# A minibinder for a transposase zinc-finger protein

The target is the transposase IS204/IS1001/IS1096/IS1165 zinc-finger domain-containing protein from Kocuria.

Target sequence: MSHAICAPACALFDLPDVHVLAVERGPGSFTLVVETVPSLVGCPGCGVLATGHGRRKVLLHDLPCAGVPVRVVWRKRVHRCQEDTCEVTTFSQIHQLAAPRGKLTTRAISWAVTQLRSHDIAVSALADMLAGRLEHRLARRRPGH

Starting binder sequence: QLKLSKKEYIKALKEALKKLIKNPKFYRLPKLPILIIEIDGIKVELYFSKNPKKSKEEFVENFSDKAFEKLKEKLKKQ

Modelled complex:
Amino acid sequence: MSHAICAPACALFDLPDVHVLAVERGPGSFTLVVETVPSLVGCPGCGVLATGHGRRKVLLHDLPCAGVPVRVVWRKRVHRCQEDTCEVTTFSQIHQLAAPRGKLTTRAISWAVTQLRSHDIAVSALADMLAGRLEHRLARRRPGH
Amino acid sequence: QLKLSKKEYIKALKEALKKLIKNPKFYRLPKLPILIIEIDGIKVELYFSKNPKKSKEEFVENFSDKAFEKLKEKLKKQ
Repeated sequence: MSHAICAPACALFDLPDVHVLAVERGPGSFTLVVETVPSLVGCPGCGVLATGHGRRKVLLHDLPCAGVPVRVVWRKRVHRCQEDTCEVTTFSQIHQLAAPRGKLTTRAISWAVTQLRSHDIAVSALADMLAGRLEHRLARRRPGH
Repeated sequence: QLKLSKKEYIKALKEALKKLIKNPKFYRLPKLPILIIEIDGIKVELYFSKNPKKSKEEFVENFSDKAFEKLKEKLKKQ
């Protein structure tokens, strides 16, 4: 398959600090299972080095590849603070892949905004292309279209 | 392979924190309260809350002692 049409999605396969653990084909979508490169992490409450405490799956929508929706399953690392005086017990990894509680990858948001501004695509059509939803705020920027 | 003594490691973290205080964009991802430092190919991440109870220097000191021992362990396994 030509990489020129799927450049953003193909770049996700070769992210410098993200490991692709699996590529799965589902009905009408591709799914990438990913983890970040391991790192030493300090607790946000006290600064003491935290320990690993498993993974949590986070589902994200990324850019379509050749018209096929791409989903990312991020096995997000969870960490534990073991300091008795610290109010933090567990906390989740933070990474540029997506904002906390976000439903789209950071670059899928940028791509979606470009589609809305450059191609005058309705928000519902864009959501169908991503197999997800965008915030209604983007649709309100184009009254009369 | 780790080439830094404990004192050099702590100094590097303190210097990185000073840059974060004065020039936060050098060491923080956009919209994320995180400092990322790479030491001998190993990523070291300090997360900050919106309402920190400890000074940034205290964070670095607390982190450095245990992080240095863990870093040594990881490099020995190579």

All structures and binding effects described here are computed predictions that await experimental testing.

## F59M

Binder F59, in helix 2, lies against the target loop of P44, G45, C46 and G47. With methionine in its place, the design is predicted to bind more tightly and becomes the parent for further changes. M59 keeps all these contacts except G45. Its flexible, nonpolar chain may follow this glycine-rich surface more comfortably than a rigid ring.

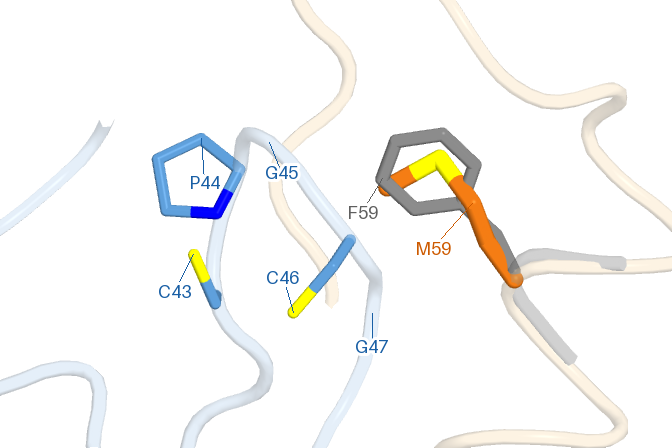
F59M beside target residues C43 to G47, with the old side chain in gray, the new one in orange and the target in blue. Dashes in these pictures mark polar contacts in a single prediction; the text follows the consensus of the predictions, so the two can differ.

## M59K

Lysine replaces the binder methionine that covers target P44, C46 and G47. The design is predicted to bind much more weakly, so M59 stays. No reliable bound arrangement emerges. Lysine is also long and flexible, but its charge is probably costly to bury against this uncharged loop.

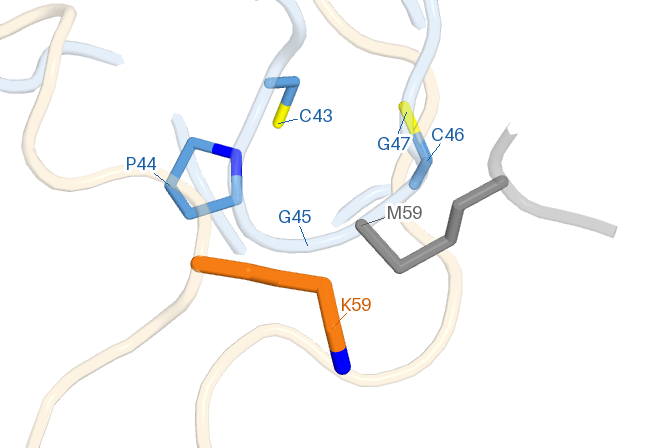
M59K laid onto the parent's pose, beside target residues C43 to G47.

## V44L

In strand 2, binder V44 rests on target L40 and is changed to leucine. Predicted binding tightens, and the change is carried forward. Binder L44 meets the same partner, perhaps fitting it better through its longer reach. Elsewhere, binder L32 takes over from L29 at target Q96, and binder F63 loses contact with target L40 and V41.

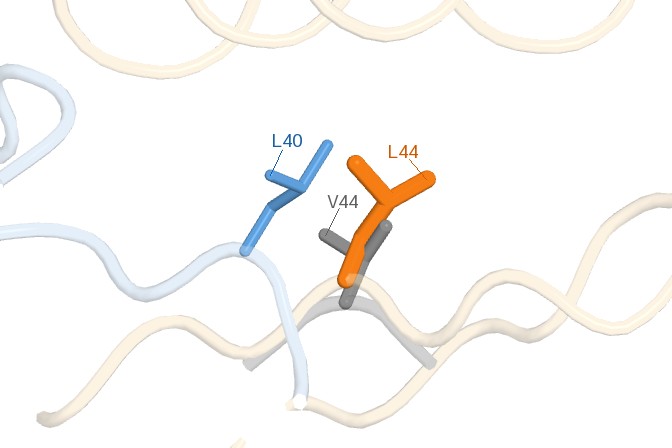
V44L beside target L40.

## F63E

Binder F63, which sits in helix 2 against target G42, becomes glutamate. Far weaker binding is predicted, and the parent is kept. The variant cannot be placed on the target with confidence. A likely cause is the exchange of a broad nonpolar face for a carboxylate that prefers water.

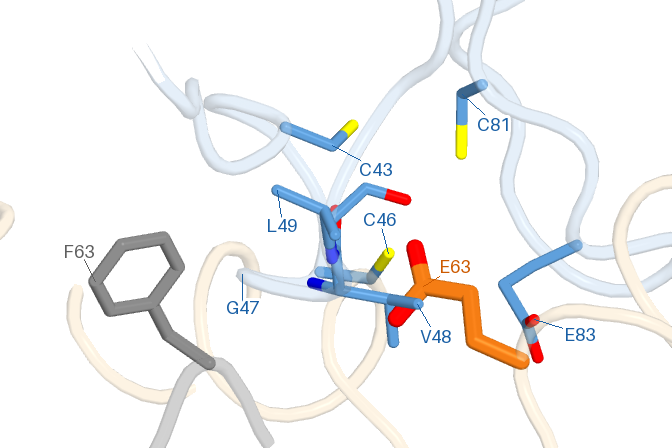
F63E laid onto the parent's pose, near target C46, G47, V48, L49 and E83.

## A67S

Serine replaces binder A67, a helix 2 residue that only grazes target L40 and L49. The design is predicted to bind about as tightly as the parent, which retains alanine. S67 touches target L49 and forms a hydrogen bond with its backbone. That bond may merely repay the cost of taking the hydroxyl out of water.

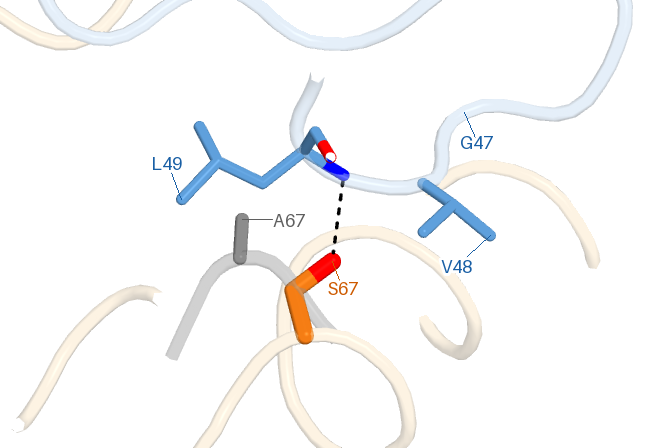
A67S near target G47, V48 and L49, with the parent laid onto the new pose.

## Y27E, L29F and I36T

This design changes binder loop residues Y27 and L29 along with I36 in strand 1, none of which has a lasting target contact in the parent. It is predicted to bind more tightly, and all three changes are adopted.

F29 now meets target A99, E27 brushes target Q96, and T36 stays off the interface. Binder P30 also gains target I94, although some contacts elsewhere lapse. Added nonpolar packing by the loop is a plausible explanation, but no single change can be credited.

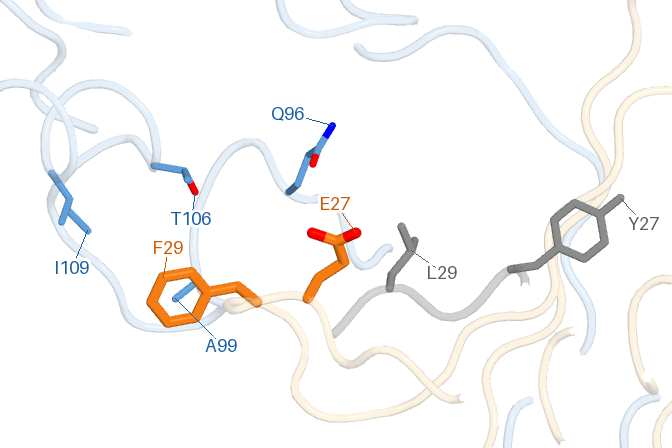
L29F and Y27E near target Q96, A99, T106 and I109, with the parent laid onto the new pose.

## M59H

Binder M59, now spanning target P44 to G47, is changed to histidine. The prediction is for much weaker binding, and methionine remains. No dependable pose is found. A polar, rigid ring may be poorly suited to a site that accepts the nonpolar methionine and phenylalanine.

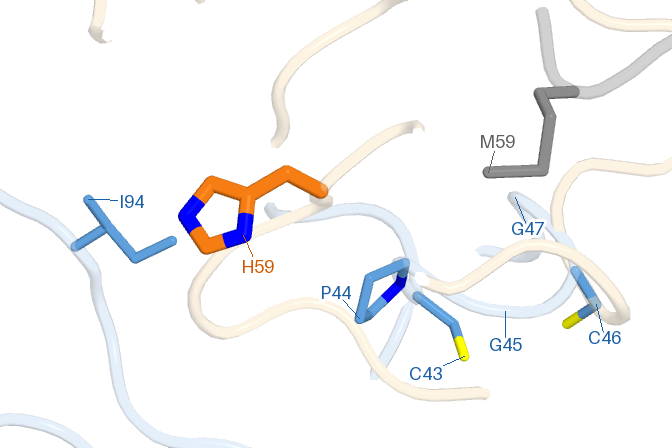
M59H laid onto the parent's pose, near target C43 to G47 and I94.

## V60M

Methionine replaces binder V60, a helix 2 residue with no persistent target contact. This design is predicted to bind far more weakly and is set aside. M60 also stays off the target, yet the pose shifts, and binder P30, L46 and M59 lose target I94, G47 and G45, respectively. The longer side chain may act indirectly, by disturbing the binder's own packing.

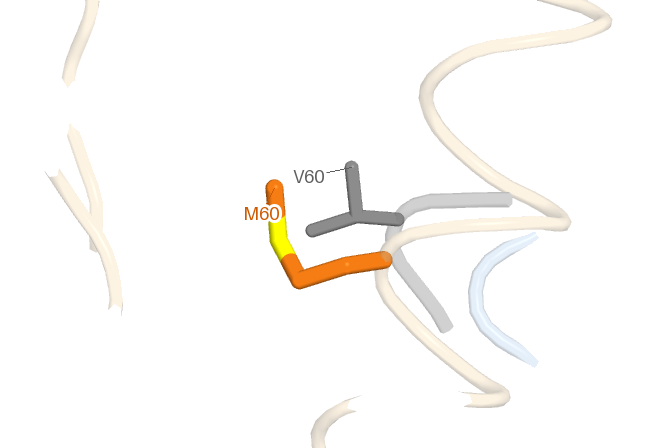
V60M in the binder, with no target residue close enough to be drawn.

## A67M

Binder A67, in marginal contact with target L40 and L49, is lengthened to methionine. Predicted binding weakens sharply, so alanine stays. M67 reaches both leucines, but binder K66 loses target L49 and binder K74 loses target L40. Since the small serine is tolerated, the added bulk probably keeps helix 2 from seating well.

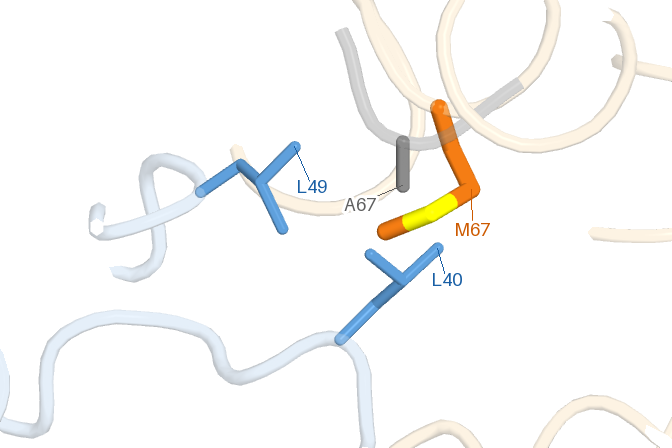
A67M beside target L40 and L49.

## P30G, M59H and A67M

Three binder residues change together: P30, which touches target I94; M59, which covers target P44 to G47; and A67, at the edge of target L40 and L49. The combination is predicted to bind much more weakly and is dropped. It yields no trustworthy pose. M59H and A67M are each unfavorable alone and could account for this, leaving the effect of glycine unknown.

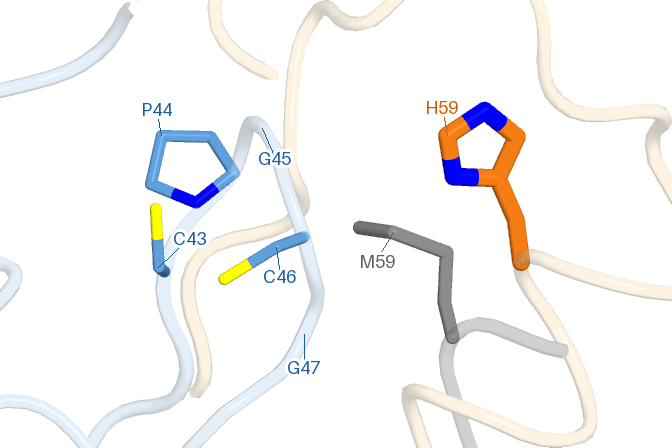
M59H from the combined design, laid onto the parent's pose beside target C43 to G47.

## L71F

In helix 2, binder L71 skims target L40 and is replaced by phenylalanine. Much weaker binding is expected, and the parent stands. The ring makes no more of target L40 than leucine did, while binder F29, P30 and M59 lose target A99, I94 and G45, respectively. Accommodating the ring may alter how the binder sits.

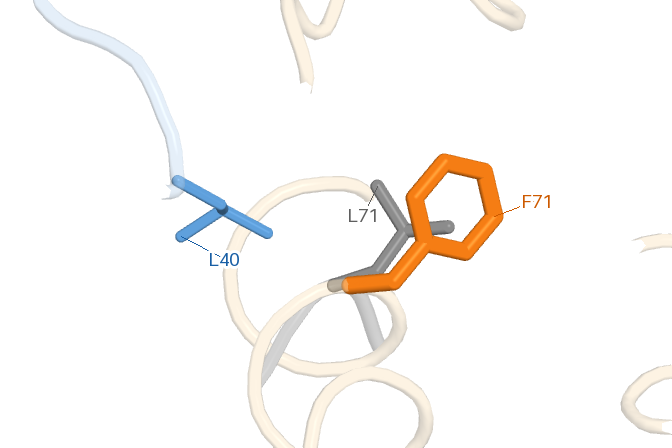
L71F near target L40.

## E45D

Binder E45 in strand 2 is shortened to aspartate. The glutamate lies against target S39 and hydrogen-bonds to it, while its backbone pairs with those of target L40 and G42. The design is predicted to bind far more weakly, so E45 is retained. The variant's placement is too uncertain to assign contacts. Charge is conserved, which suggests that reach matters, or that aspartate supports the paired strand less well.

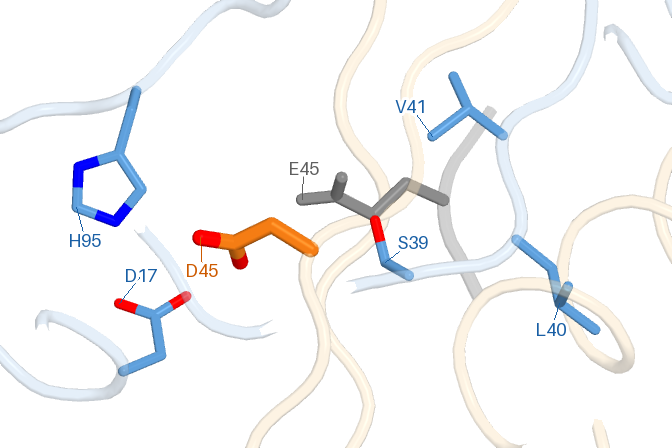
E45D laid onto the parent's pose, near target D17, S39, L40, V41 and H95.

## L32N, M59H and A67M

Binder loop residue L32, which has no regular target partner in the parent, becomes asparagine. It is joined by M59H, facing target P44 to G47, and A67M, near target L40 and L49. Together they are predicted to weaken binding greatly, and none is kept.

H59 covers the same target residues as methionine, M67 meets target L40, and N32 lightly touches target I94. Binder F29, P30 and F63 each lose a contact. The causes cannot be separated, but touching the same loop evidently need not preserve predicted binding.

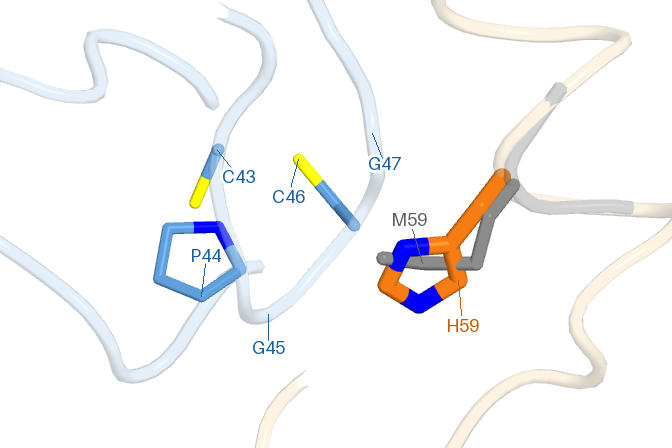
M59H from the combined design, beside target C43 to G47.

## L44I

Binder L44, resting on target L40, is exchanged for its isomer isoleucine. The design is predicted to bind much more weakly, and leucine stays. I44 still meets target L40, but nearby binder L46 loses target G42 and G47. Isoleucine and valine both branch next to the backbone and both fare worse than leucine, so shape appears to matter here.

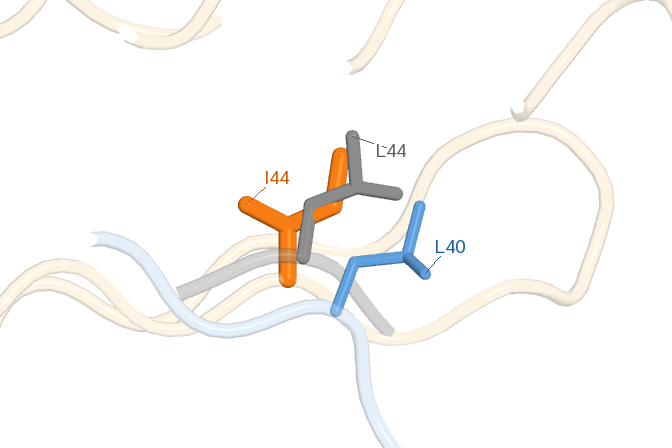
L44I beside target L40.

## R28A

Alanine replaces binder R28, a loop residue in glancing contact with target T106 and I109. Predicted binding is essentially unchanged, and the parent keeps arginine. A28 has no stable target contact, while binder F29 picks up target I109. The arginine seems to contribute little, or its neighbor compensates.

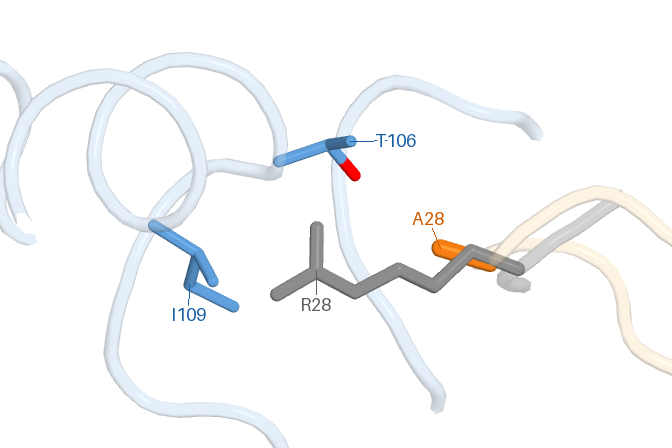
R28A near target T106 and I109.

## K54A

Binder loop residue K54 leans on target C46 and is trimmed to alanine. This design is predicted to bind more weakly and is not adopted. A54 no longer reaches the target, and binder M59 loses target G45. The long lysine chain probably helps cover this target loop.

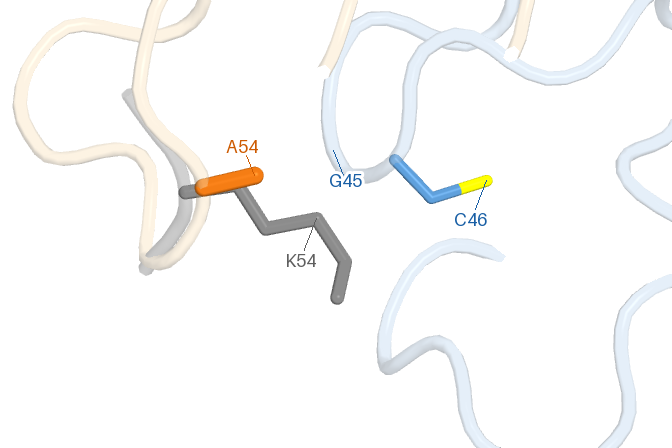
K54A near target G45 and C46.

## K70E

Binder K70 in helix 2 lies across target L40 and L49, and glutamate reverses its charge. Weaker binding is predicted, so lysine remains. E70 touches the same leucines, and the contacts do not explain the result. A less favorable electrostatic environment is one possibility.

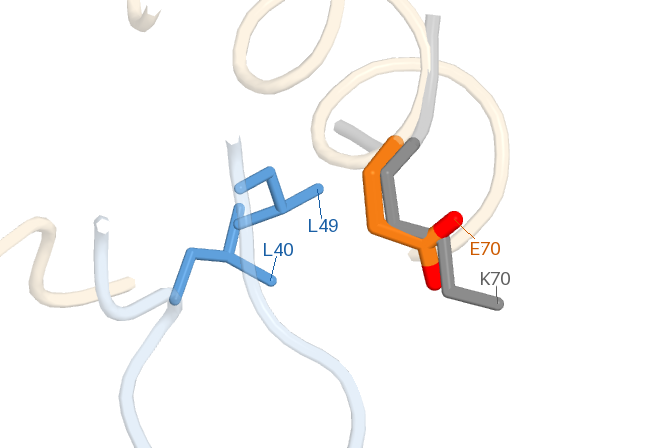
K70E beside target L40 and L49.

## L44G

Glycine replaces binder L44, the strand 2 partner of target L40. The design is predicted to bind far more weakly, and the parent is retained. G44 scarcely reaches that leucine, and the salt bridge between binder K66 and target E83 disappears. Lost nonpolar packing and a more flexible strand probably both contribute.

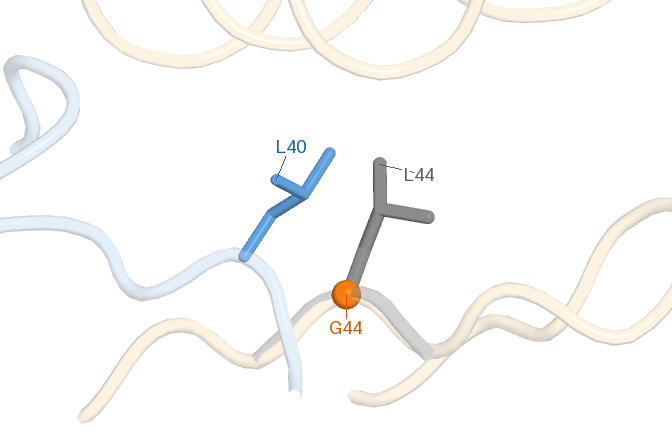
L44G beside target L40.

## R28I, M59I and F63H

This design alters binder R28, at the fringe of target T106 and I109; M59, over target P44 to G47; and F63, against target G42 and L49. It is predicted to bind much more weakly and is set aside. No convincing pose is obtained. A branched side chain at binder position 59 and a more polar ring at 63 may spoil the helix face, but none of these changes is tested alone.

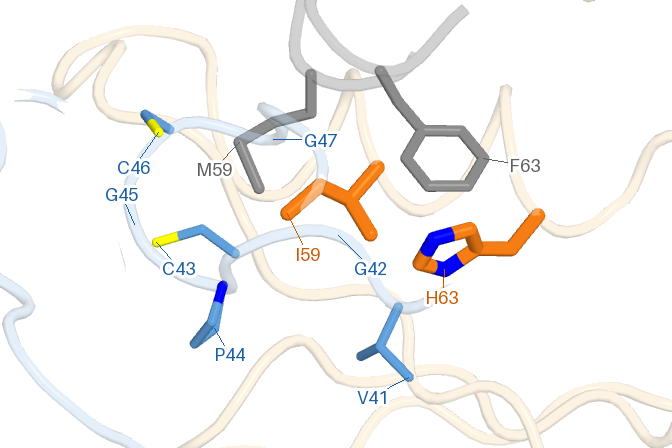
M59I and F63H laid onto the parent's pose, near target V41 to G47.

## The resulting design

The best design carries Y27E, L29F, I36T, V44L and F59M. It is predicted to bind much more tightly than the starting binder, and its interface is modelled with confidence.

Final binder sequence: QLKLSKKEYIKALKEALKKLIKNPKFERFPKLPILTIEIDGIKLELYFSKNPKKSKEEMVENFSDKAFEKLKEKLKKQ

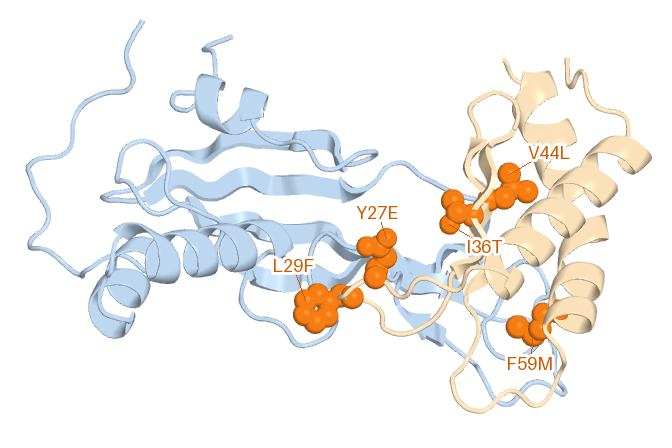
The whole final complex, with the target in pale blue, the binder in pale orange and the side chains that differ from the start as orange spheres.

## What this target wants from a binder

The predictions favor a binder strand that pairs with the target backbone at L40 and G42. Along it, binder position 44 does best with leucine against target L40, and position 45 with a glutamate that reaches target S39. Binder K43 forms a salt bridge with target D17, and binder Y47 lies among target V41, F91, Q93 and I94, although neither is varied.

In binder helix 2, they favor a flexible, nonpolar methionine at 59 over target P44 to G47, phenylalanine at 63, a small residue at 67, and lysine over glutamate at 70. Around the edge, binder K54 is worth keeping, and binder K53 and K66 pair with target E87 and E83. Binder F29 and P30 add nonpolar contact with target A99 and I94, though F29 is supported only as part of a combined change.

The predictions argue against charged or polar side chains at binder positions 59 and 63, extra bulk at 60, 67 and 71, glycine or branching next to the backbone at 44, and a shorter acid at 45.